# Changing a minibinder against an eCIS core domain-containing protein

The target is an eCIS core domain-containing protein from Actinoplanes nipponensis.

Target sequence: MRTNRDVLDHGPGTPMTLENVQAIAGRMGIDLRDVDVVIITDPEEIRYLDHMDAGAYTPSELHGAQIRLGPASFADEESLAATIAHEHTHVRQQRDGEHLSRPLRELEDTAYASEGPALERLRDNQP

Starting binder: SEEELEEKYKKMTPKEIDKDAEEVRNKLAELIRDGKATPKIKENAEVLSGELWVKEKRVKDLAAALQALKDAQ

Here is the predicted structure of the unmutated complex.
């Protein structure tokens, strides 16, 4: 998988814009209107993400109000789609309070399980 | 002590810190799920569940949460 540093150095495979994020989410039937989506530009935050081998996260302290996307999320269209589905699962989990009472492995397994069906919807809704 | 725990974690990598944070957070979650959590345990679970990118803050949060867990046992 491409790192955040690699995407910055060699260019994204899909546009790093909120418009693109919203379009991809819409093709998967994912509603982001009540979520603050932030495309990360701060170099220190990007370095930290690469240290953690992460392309995105949904800050638990914001209780499902924000998704933060690093450059690695924009490696290609299907990477972005999978990431949106994964992080939106964390949005739902946090709004339901699951982030405080369930093991992290279970929360992540659920988010990973959401990616396949979301990608199928993306592919079925090609322009 | 909390200070001793902070000094331990200051010397560790972000991935090592995150591994320990996951373990502590999961133990706090057990207390919450079982209805055994005090307000202090819930506060530390909330803080440790946060995904902070600043190592210095993460170290302090982990040390505080681990100390709170030890005090509850």
């Amino acid at each position: 998988m491409r790192t955040n540093r690699d995407v910055l150095d060699h260019g994204p495979g899909t546009p790093m814009t909120l418009e693109n994020v919203q379009a991809i989410a819409g093709r998967m039937g994912i509603d982001l209107r009540d979520v603050d989506v932030v495309i990360i530009t701060d170099p220190e935050e990007i370095r930290y993400l690469d240290h953690m081998d992460a392309g995105a996260y949904t800050p638990s302290e914001l209780h499902g109000a924000q998704i933060r996307l690093g450059p690695a999320s924009f490696a290609d269209e299907e990477s972005l789609a999978a990431t949106i589905a994964h992080e939106h699962t964390h949005v739902r989990q946090q709004r339901d309070g699951e982030h405080l009472s369930r093991p992290l492995r279970e929360l992540e397994d659920t988010a990973y399980a959401s990616e396949g069906p979301a990608l199928e919807r993306l592919r079925d809704n090609q322009p | 002590s909390e200070e001793e725990l902070e000094e331990k974690y200051k010397k560790m990598t972000p991935k090592e810190i995150d591994k320990d944070a996951e373990e502590v957070r999961n133990k706090l979650a057990e207390l919450i799920r079982d209805g055994k959590a005090t307000p202090k345990i819930k506060e530390n679970a909330e803080v440790l569940s946060g995904e902070l990118w600043v190592k210095e803050k993460r170290v302090k949060d982990l040390a505080a949460a681990l100390q709170a867990l030890k005090d509850a046992q």

All structures and binding outcomes here are predicted, not measured.

## Design 1: E22→D + R25→F + W53→L

Binder E22 and R25 lie against target L104, and R25 hydrogen-bonds to the target backbone at H99 and R102. Binder W53, in a loop, touches target E44, E45 and Y48.

For this variant, predicted binding deteriorates sharply. No reliable complex emerges. Phenylalanine cannot make arginine's hydrogen bonds, but any of the three changes could be responsible. The starting binder remains the running best.

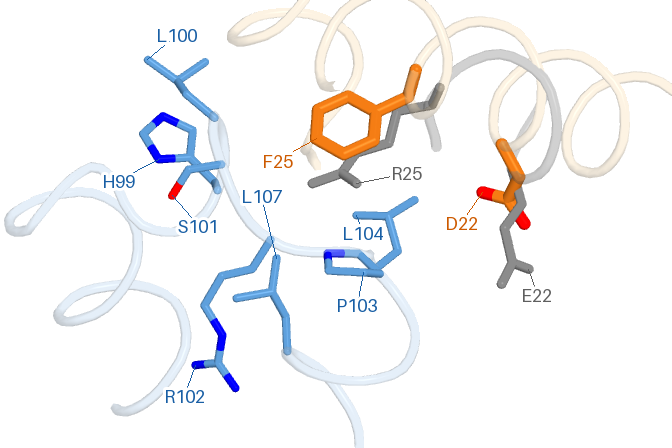
R25→F and E22→D near target H99, R102 and L104, with old side chains gray, new ones orange and target residues blue. Here and below, any dashes link polar atoms that lie close in one sampled model; the text goes by what most predictions agree on, which may be fewer bonds.

## Design 2: W53→E

Binder W53, resting on target E44, E45 and Y48, now changes alone.

Judged against the running best, the variant's predicted hold is far looser, and the change is dropped. Its placement is uncertain. This version of the loop may depend on the ring's packing, or may hold the new carboxylate too near the target's glutamates.

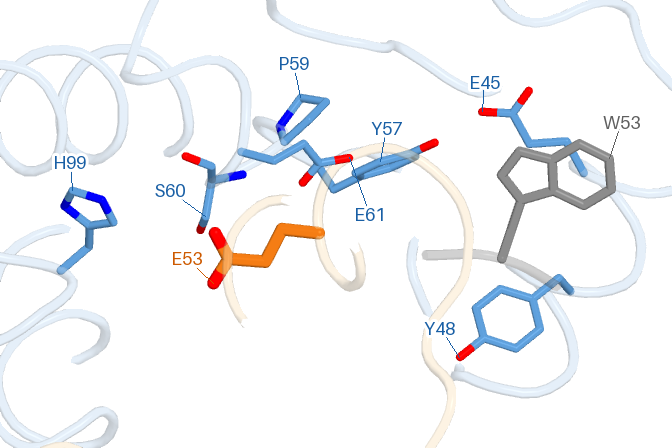
W53→E, laid onto the earlier design's pose, near target E45, Y48 and Y57.

## Design 3: E46→S + E51→M + V54→S

Binder E46, in helix 3, hydrogen-bonds to target H63 and touches L100. In the binder's loop, E51 meets target Y57 and bonds to the T58 backbone. Binder V54 has no steady partner.

One would expect this variant to bind more tightly than the running best, so all three changes carry forward. Binder S46 hydrogen-bonds to target S60 and E61, M51 lies against target M52 and Y57, and S54 grazes target Y48. Binder W53 leaves target Y48 and gains R68. A short hydroxyl plausibly suits the polar loop, and methionine the hydrophobic patch, though neither is tested alone.

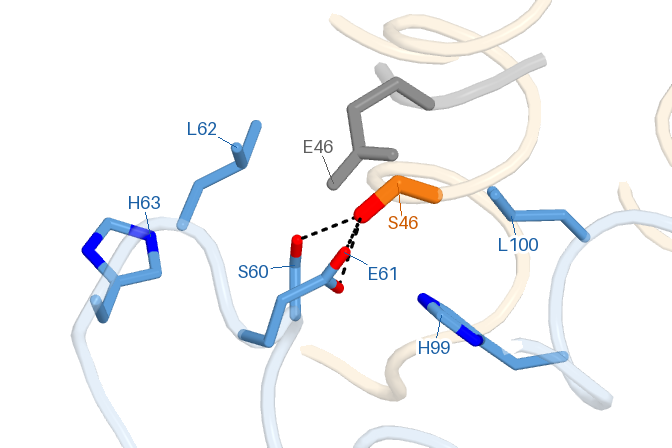
E46→S beside target S60, E61 and H63.

## Design 4: K42→A

Binder K42, in helix 3, only brushes target L100.

For the K42→A variant, predicted binding persists essentially unchanged. Alanine brushes the same residue, suggesting that the lysine contributes little. The running best keeps K42.

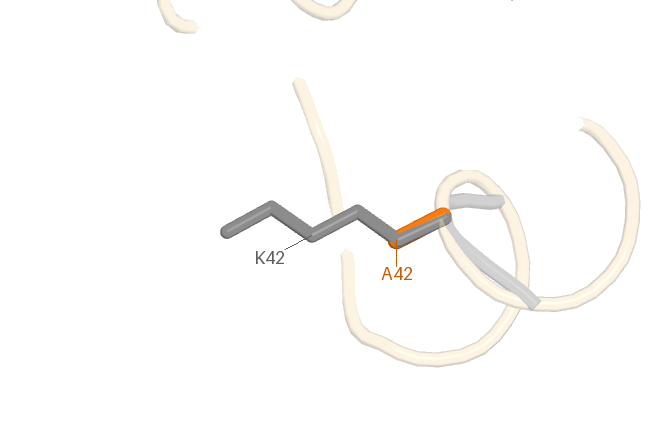
K42→A, with no target residue close enough to draw.

## Design 5: R25→K

From helix 2, binder R25 bonds to the target backbone at H99 and R102 and leans on L104.

Judged against the running best, the variant's predicted hold is firmer, and K25 is kept. Lysine preserves those contacts, while binder I32 gains target S101 and binder A45 gains target L100. Binder P14 loses target H51 and M52. The slimmer charged tip may let the helices settle closer to target L100 and S101.

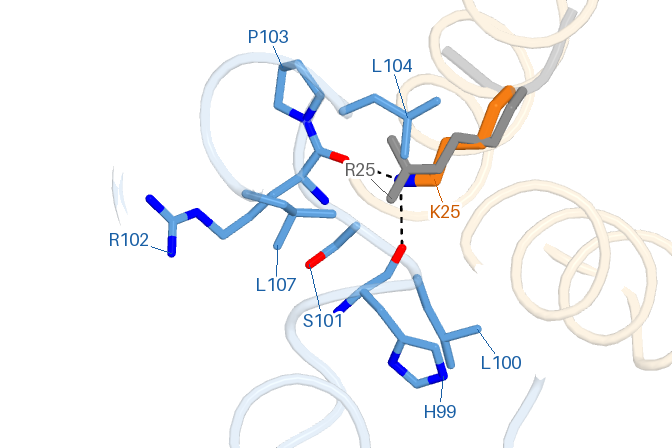
R25→K beside target H99, R102 and L104.

## Design 6: K15→E + K25→Y + L52→K

Binder K15 touches target M52 and forms a salt bridge with D53. Binder K25 bonds to the target backbone, and loop residue L52 covers target Y48, M52 and Y57.

One would expect this variant to bind far more weakly than the running best, and it is discarded. Binder Y25 retains the backbone bonds, but E15 loses the salt bridge and K52 only skims the target. Reversing a complementary charge and putting lysine on a hydrophobic patch are both plausible costs.

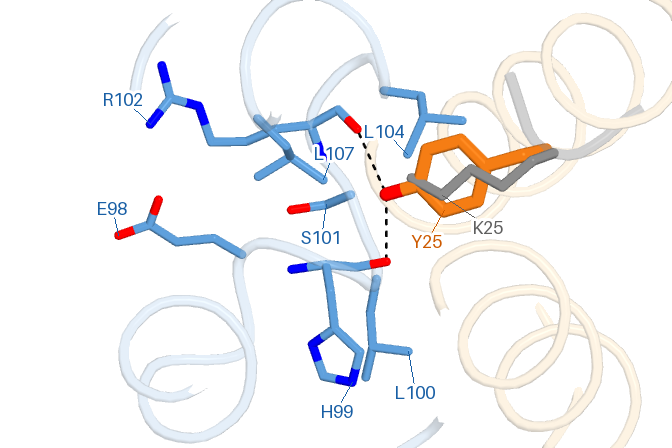
K25→Y beside target H99, R102 and L104.

## Design 7: W53→E

In the running best, binder W53 touches target Y57, P59 and R68.

For the W53→E variant, predicted binding stays about the same, and W53 is retained. Binder E53 touches target E45, and its backbone hydrogen-bonds to target Y57. The contrast with design 2 suggests that the intervening changes make the tryptophan dispensable: a substitution's effect depends on its surroundings.

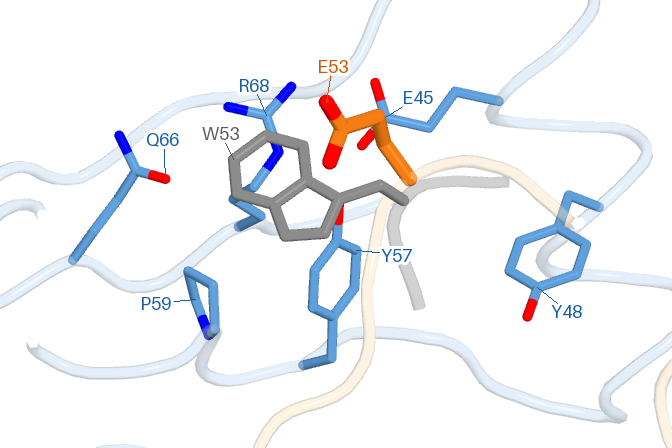
W53→E near target E45, Y57, P59 and R68.

## Design 8: K25→Q + L52→Y

Binder K25 bonds to the backbone of target H99 and R102, while binder L52 sits on target Y48, M52 and Y57.

Judged against the running best, this variant's predicted hold is much looser, so neither change stays. Binder Q25 still touches target L104 but loses the backbone bonds, and Y52 makes only glancing contacts. The lost bonds, a poorly fitting ring, or both may be responsible.

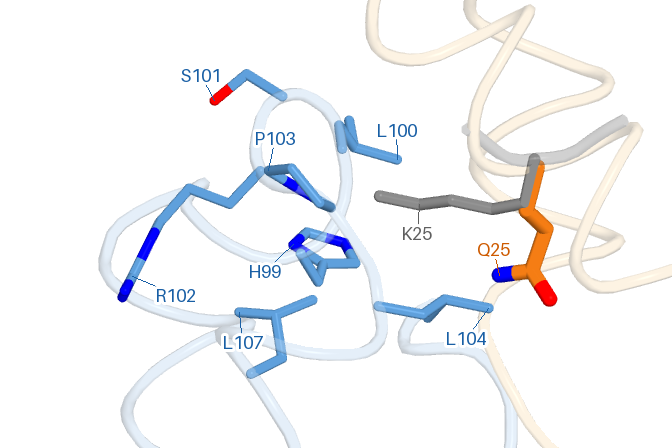
K25→Q beside target H99, R102 and L104.

## Design 9: L48→Y + L52→H

Binder L48, in helix 3, grazes target L104. Binder L52 lies on target Y48, M52 and Y57.

One would expect this variant to bind much more weakly than the running best, so both leucines remain. No dependable pose shows why. Polar rings may disturb the binder's own packing or its fit to the target.

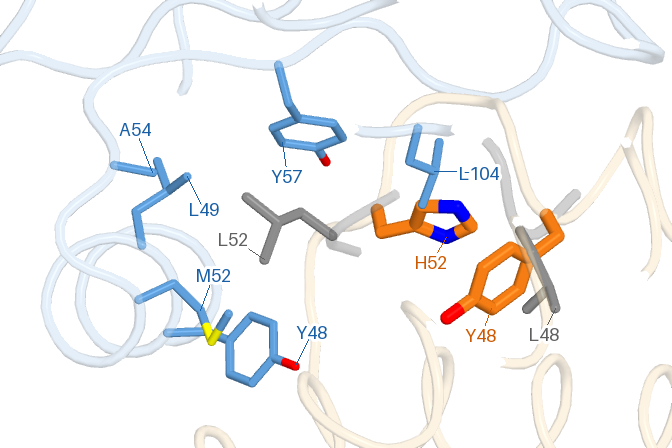
L52→H and L48→Y, laid onto the earlier design's pose, near target Y48, M52, Y57 and L104.

## Design 10: K25→H + N26→D + I32→V

All three sit in binder helix 2. K25 bonds to the backbone of target H99 and R102, N26 touches target P103 and bonds to the L104 backbone, and I32 meets target L100 and S101.

For this variant, predicted binding improves, making it the running best. Binder H25 keeps the bond to target H99 but not R102. Binder D26 and V32 keep their predecessors' partners, and P14 regains target H51 and M52. Aspartate may accept a backbone hydrogen bond more strongly than asparagine, but the contacts single out no cause.

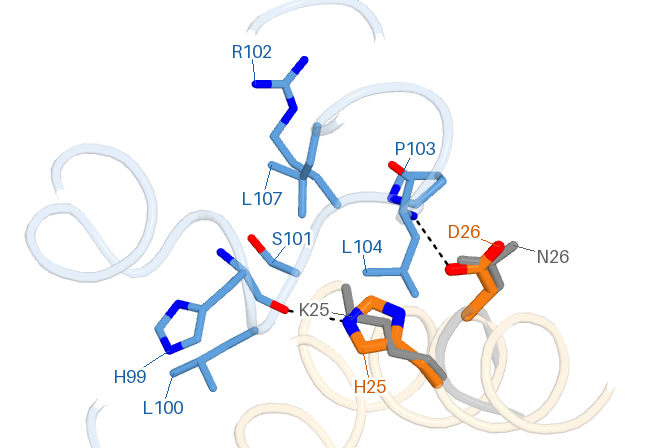
K25→H and N26→D beside target H99, P103 and L104.

## Design 11: W53→E

Binder W53 now rests against target P59 and R68.

Judged against the running best, the variant's predicted hold is neither appreciably firmer nor looser. Glutamate trades those partners for target E45, again suggesting that the ring is no longer essential. W53 stays.

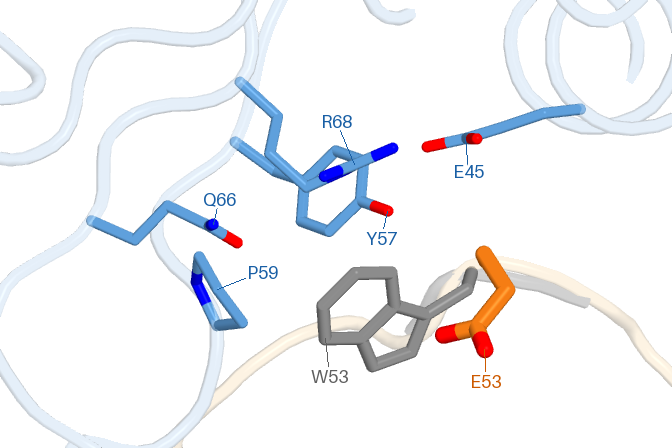
W53→E near target E45, P59 and R68.

## Design 12: D18→R + M51→Y

Binder D18, in helix 2, touches target M52. Binder M51 nestles among target M52, A54 and Y57.

One would expect this variant to bind more weakly than the running best, and it is set aside. Binder R18 still touches target M52, but P14 loses it, and Y51 keeps only target Y57. The bulky tyrosine may fit poorly, although the charge reversal could also matter.

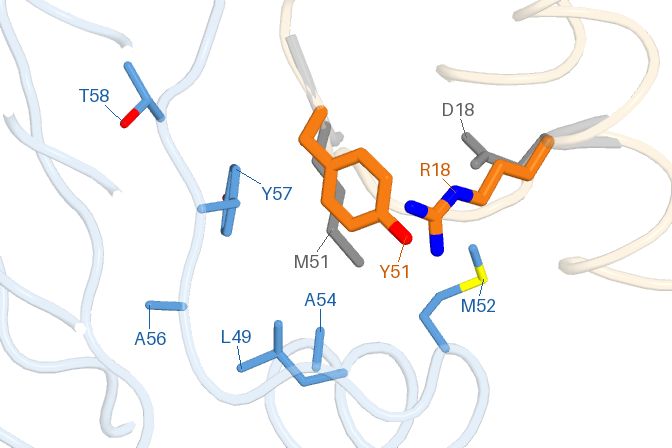
M51→Y and D18→R near target M52, A54 and Y57.

## Design 13: K15→Y + D26→V + V47→T

Binder K15 pairs with target D53, D26 bonds to the backbone of target L104, and V47 brushes target S60 and L62.

For this variant, predicted binding deteriorates greatly, and the running best stands. Binder Y15 and V26 have no steady partners, while T47 behaves much like valine. Losing a salt bridge and a hydrogen bond together is the likely cost.

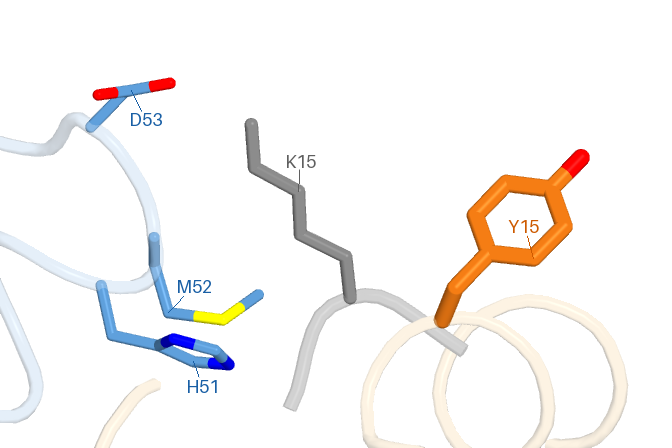
K15→Y near target H51, M52 and D53.

## Design 14: A29→E + L48→Y + K55→F

Binder A29 sits against target S101, L48 grazes target L104, and K55, in helix 4, lies on target Y48.

Judged against the running best, this variant's predicted hold is far looser, and nothing carries forward. The binder cannot be placed reliably. Glutamate may crowd target S101, and L48→Y recurs from design 9, but neither is isolated.

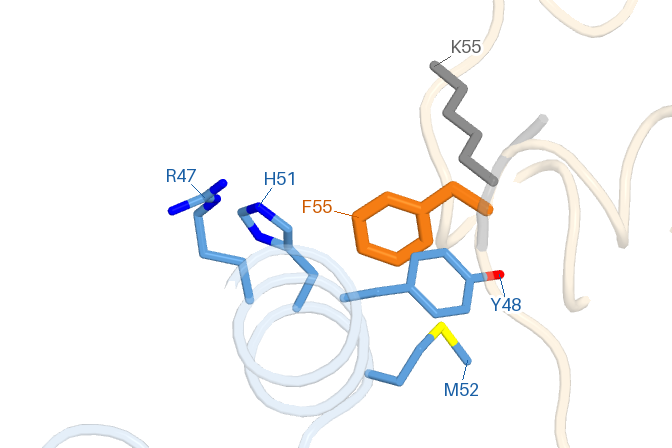
K55→F, laid onto the earlier design's pose, near target Y48, H51 and M52.

## Design 15: M51→P + W53→D

Binder M51 touches target M52, A54 and Y57, and binder W53 touches target P59 and R68.

One would expect this variant to bind about as tightly as the running best, which stays. Binder P51 keeps only target Y57, and D53 approaches the like-charged target E45. Binder S46 switches its bonds from target S60 and E61 to H99, while the binder's V47 backbone bonds to target S60. These rearrangements may offset the losses. Reduced packing at position 51 therefore seems insufficient to explain design 12.

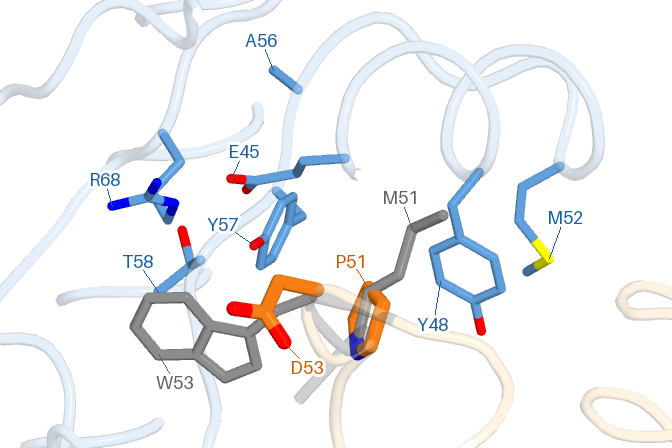
W53→D and M51→P near target E45, M52, Y57 and R68.

## Design 16: N44→Q + L52→P

Binder N44, in helix 3, has no steady target contact, and L52 now only skims target Y48 and Y57.

For this variant, predicted binding improves, and both changes are kept. Neither new residue gains a partner, but binder M51 reaches target L49 and the binder's S46 backbone bonds to target S60. Proline may restrain the loop in a useful shape, though Q44 could contribute.

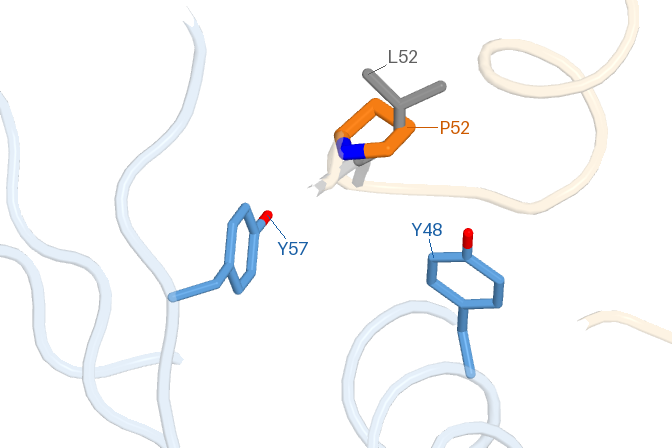
L52→P beside target Y48 and Y57.

## What the predictions favor

Design 16 is the overall best, with a confidently modelled interface and far better predicted binding than the start. It carries R25→H + N26→D + I32→V + N44→Q + E46→S + E51→M + L52→P + V54→S.

Final binder: SEEELEEKYKKMTPKEIDKDAEEVHDKLAELVRDGKATPKIKEQASVLSGMPWSKEKRVKDLAAALQALKDAQ

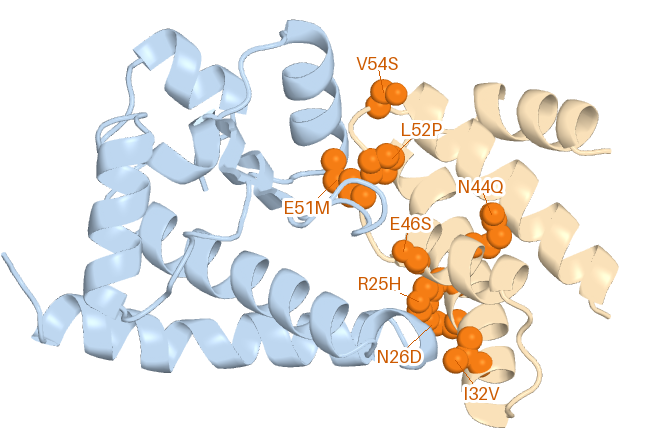
The final complex, with the target pale blue, the binder pale orange and side chains that differ from the start as orange spheres.

Along target H99 to L104, the predictions favor backbone hydrogen-bond partners at binder positions 25 (lysine or histidine) and 26 (aspartate or asparagine), beside compact nonpolar residues at 29 and 32. They also favor a positive residue at binder 15 facing target D53, and a small polar one at binder 46 facing target S60 and E61.

Over target Y48, L49, M52 and Y57, the favored binder loop has methionine at 51 and proline at 52. Binder position 42 tolerates alanine, whereas 53 accepts an acid only in the remodelled interface. The predictions argue against removing the polar contacts at binder 15 and 26, placing tyrosine at 48, or placing lysine, tyrosine or histidine at 52, although each of these warnings rests on combined changes.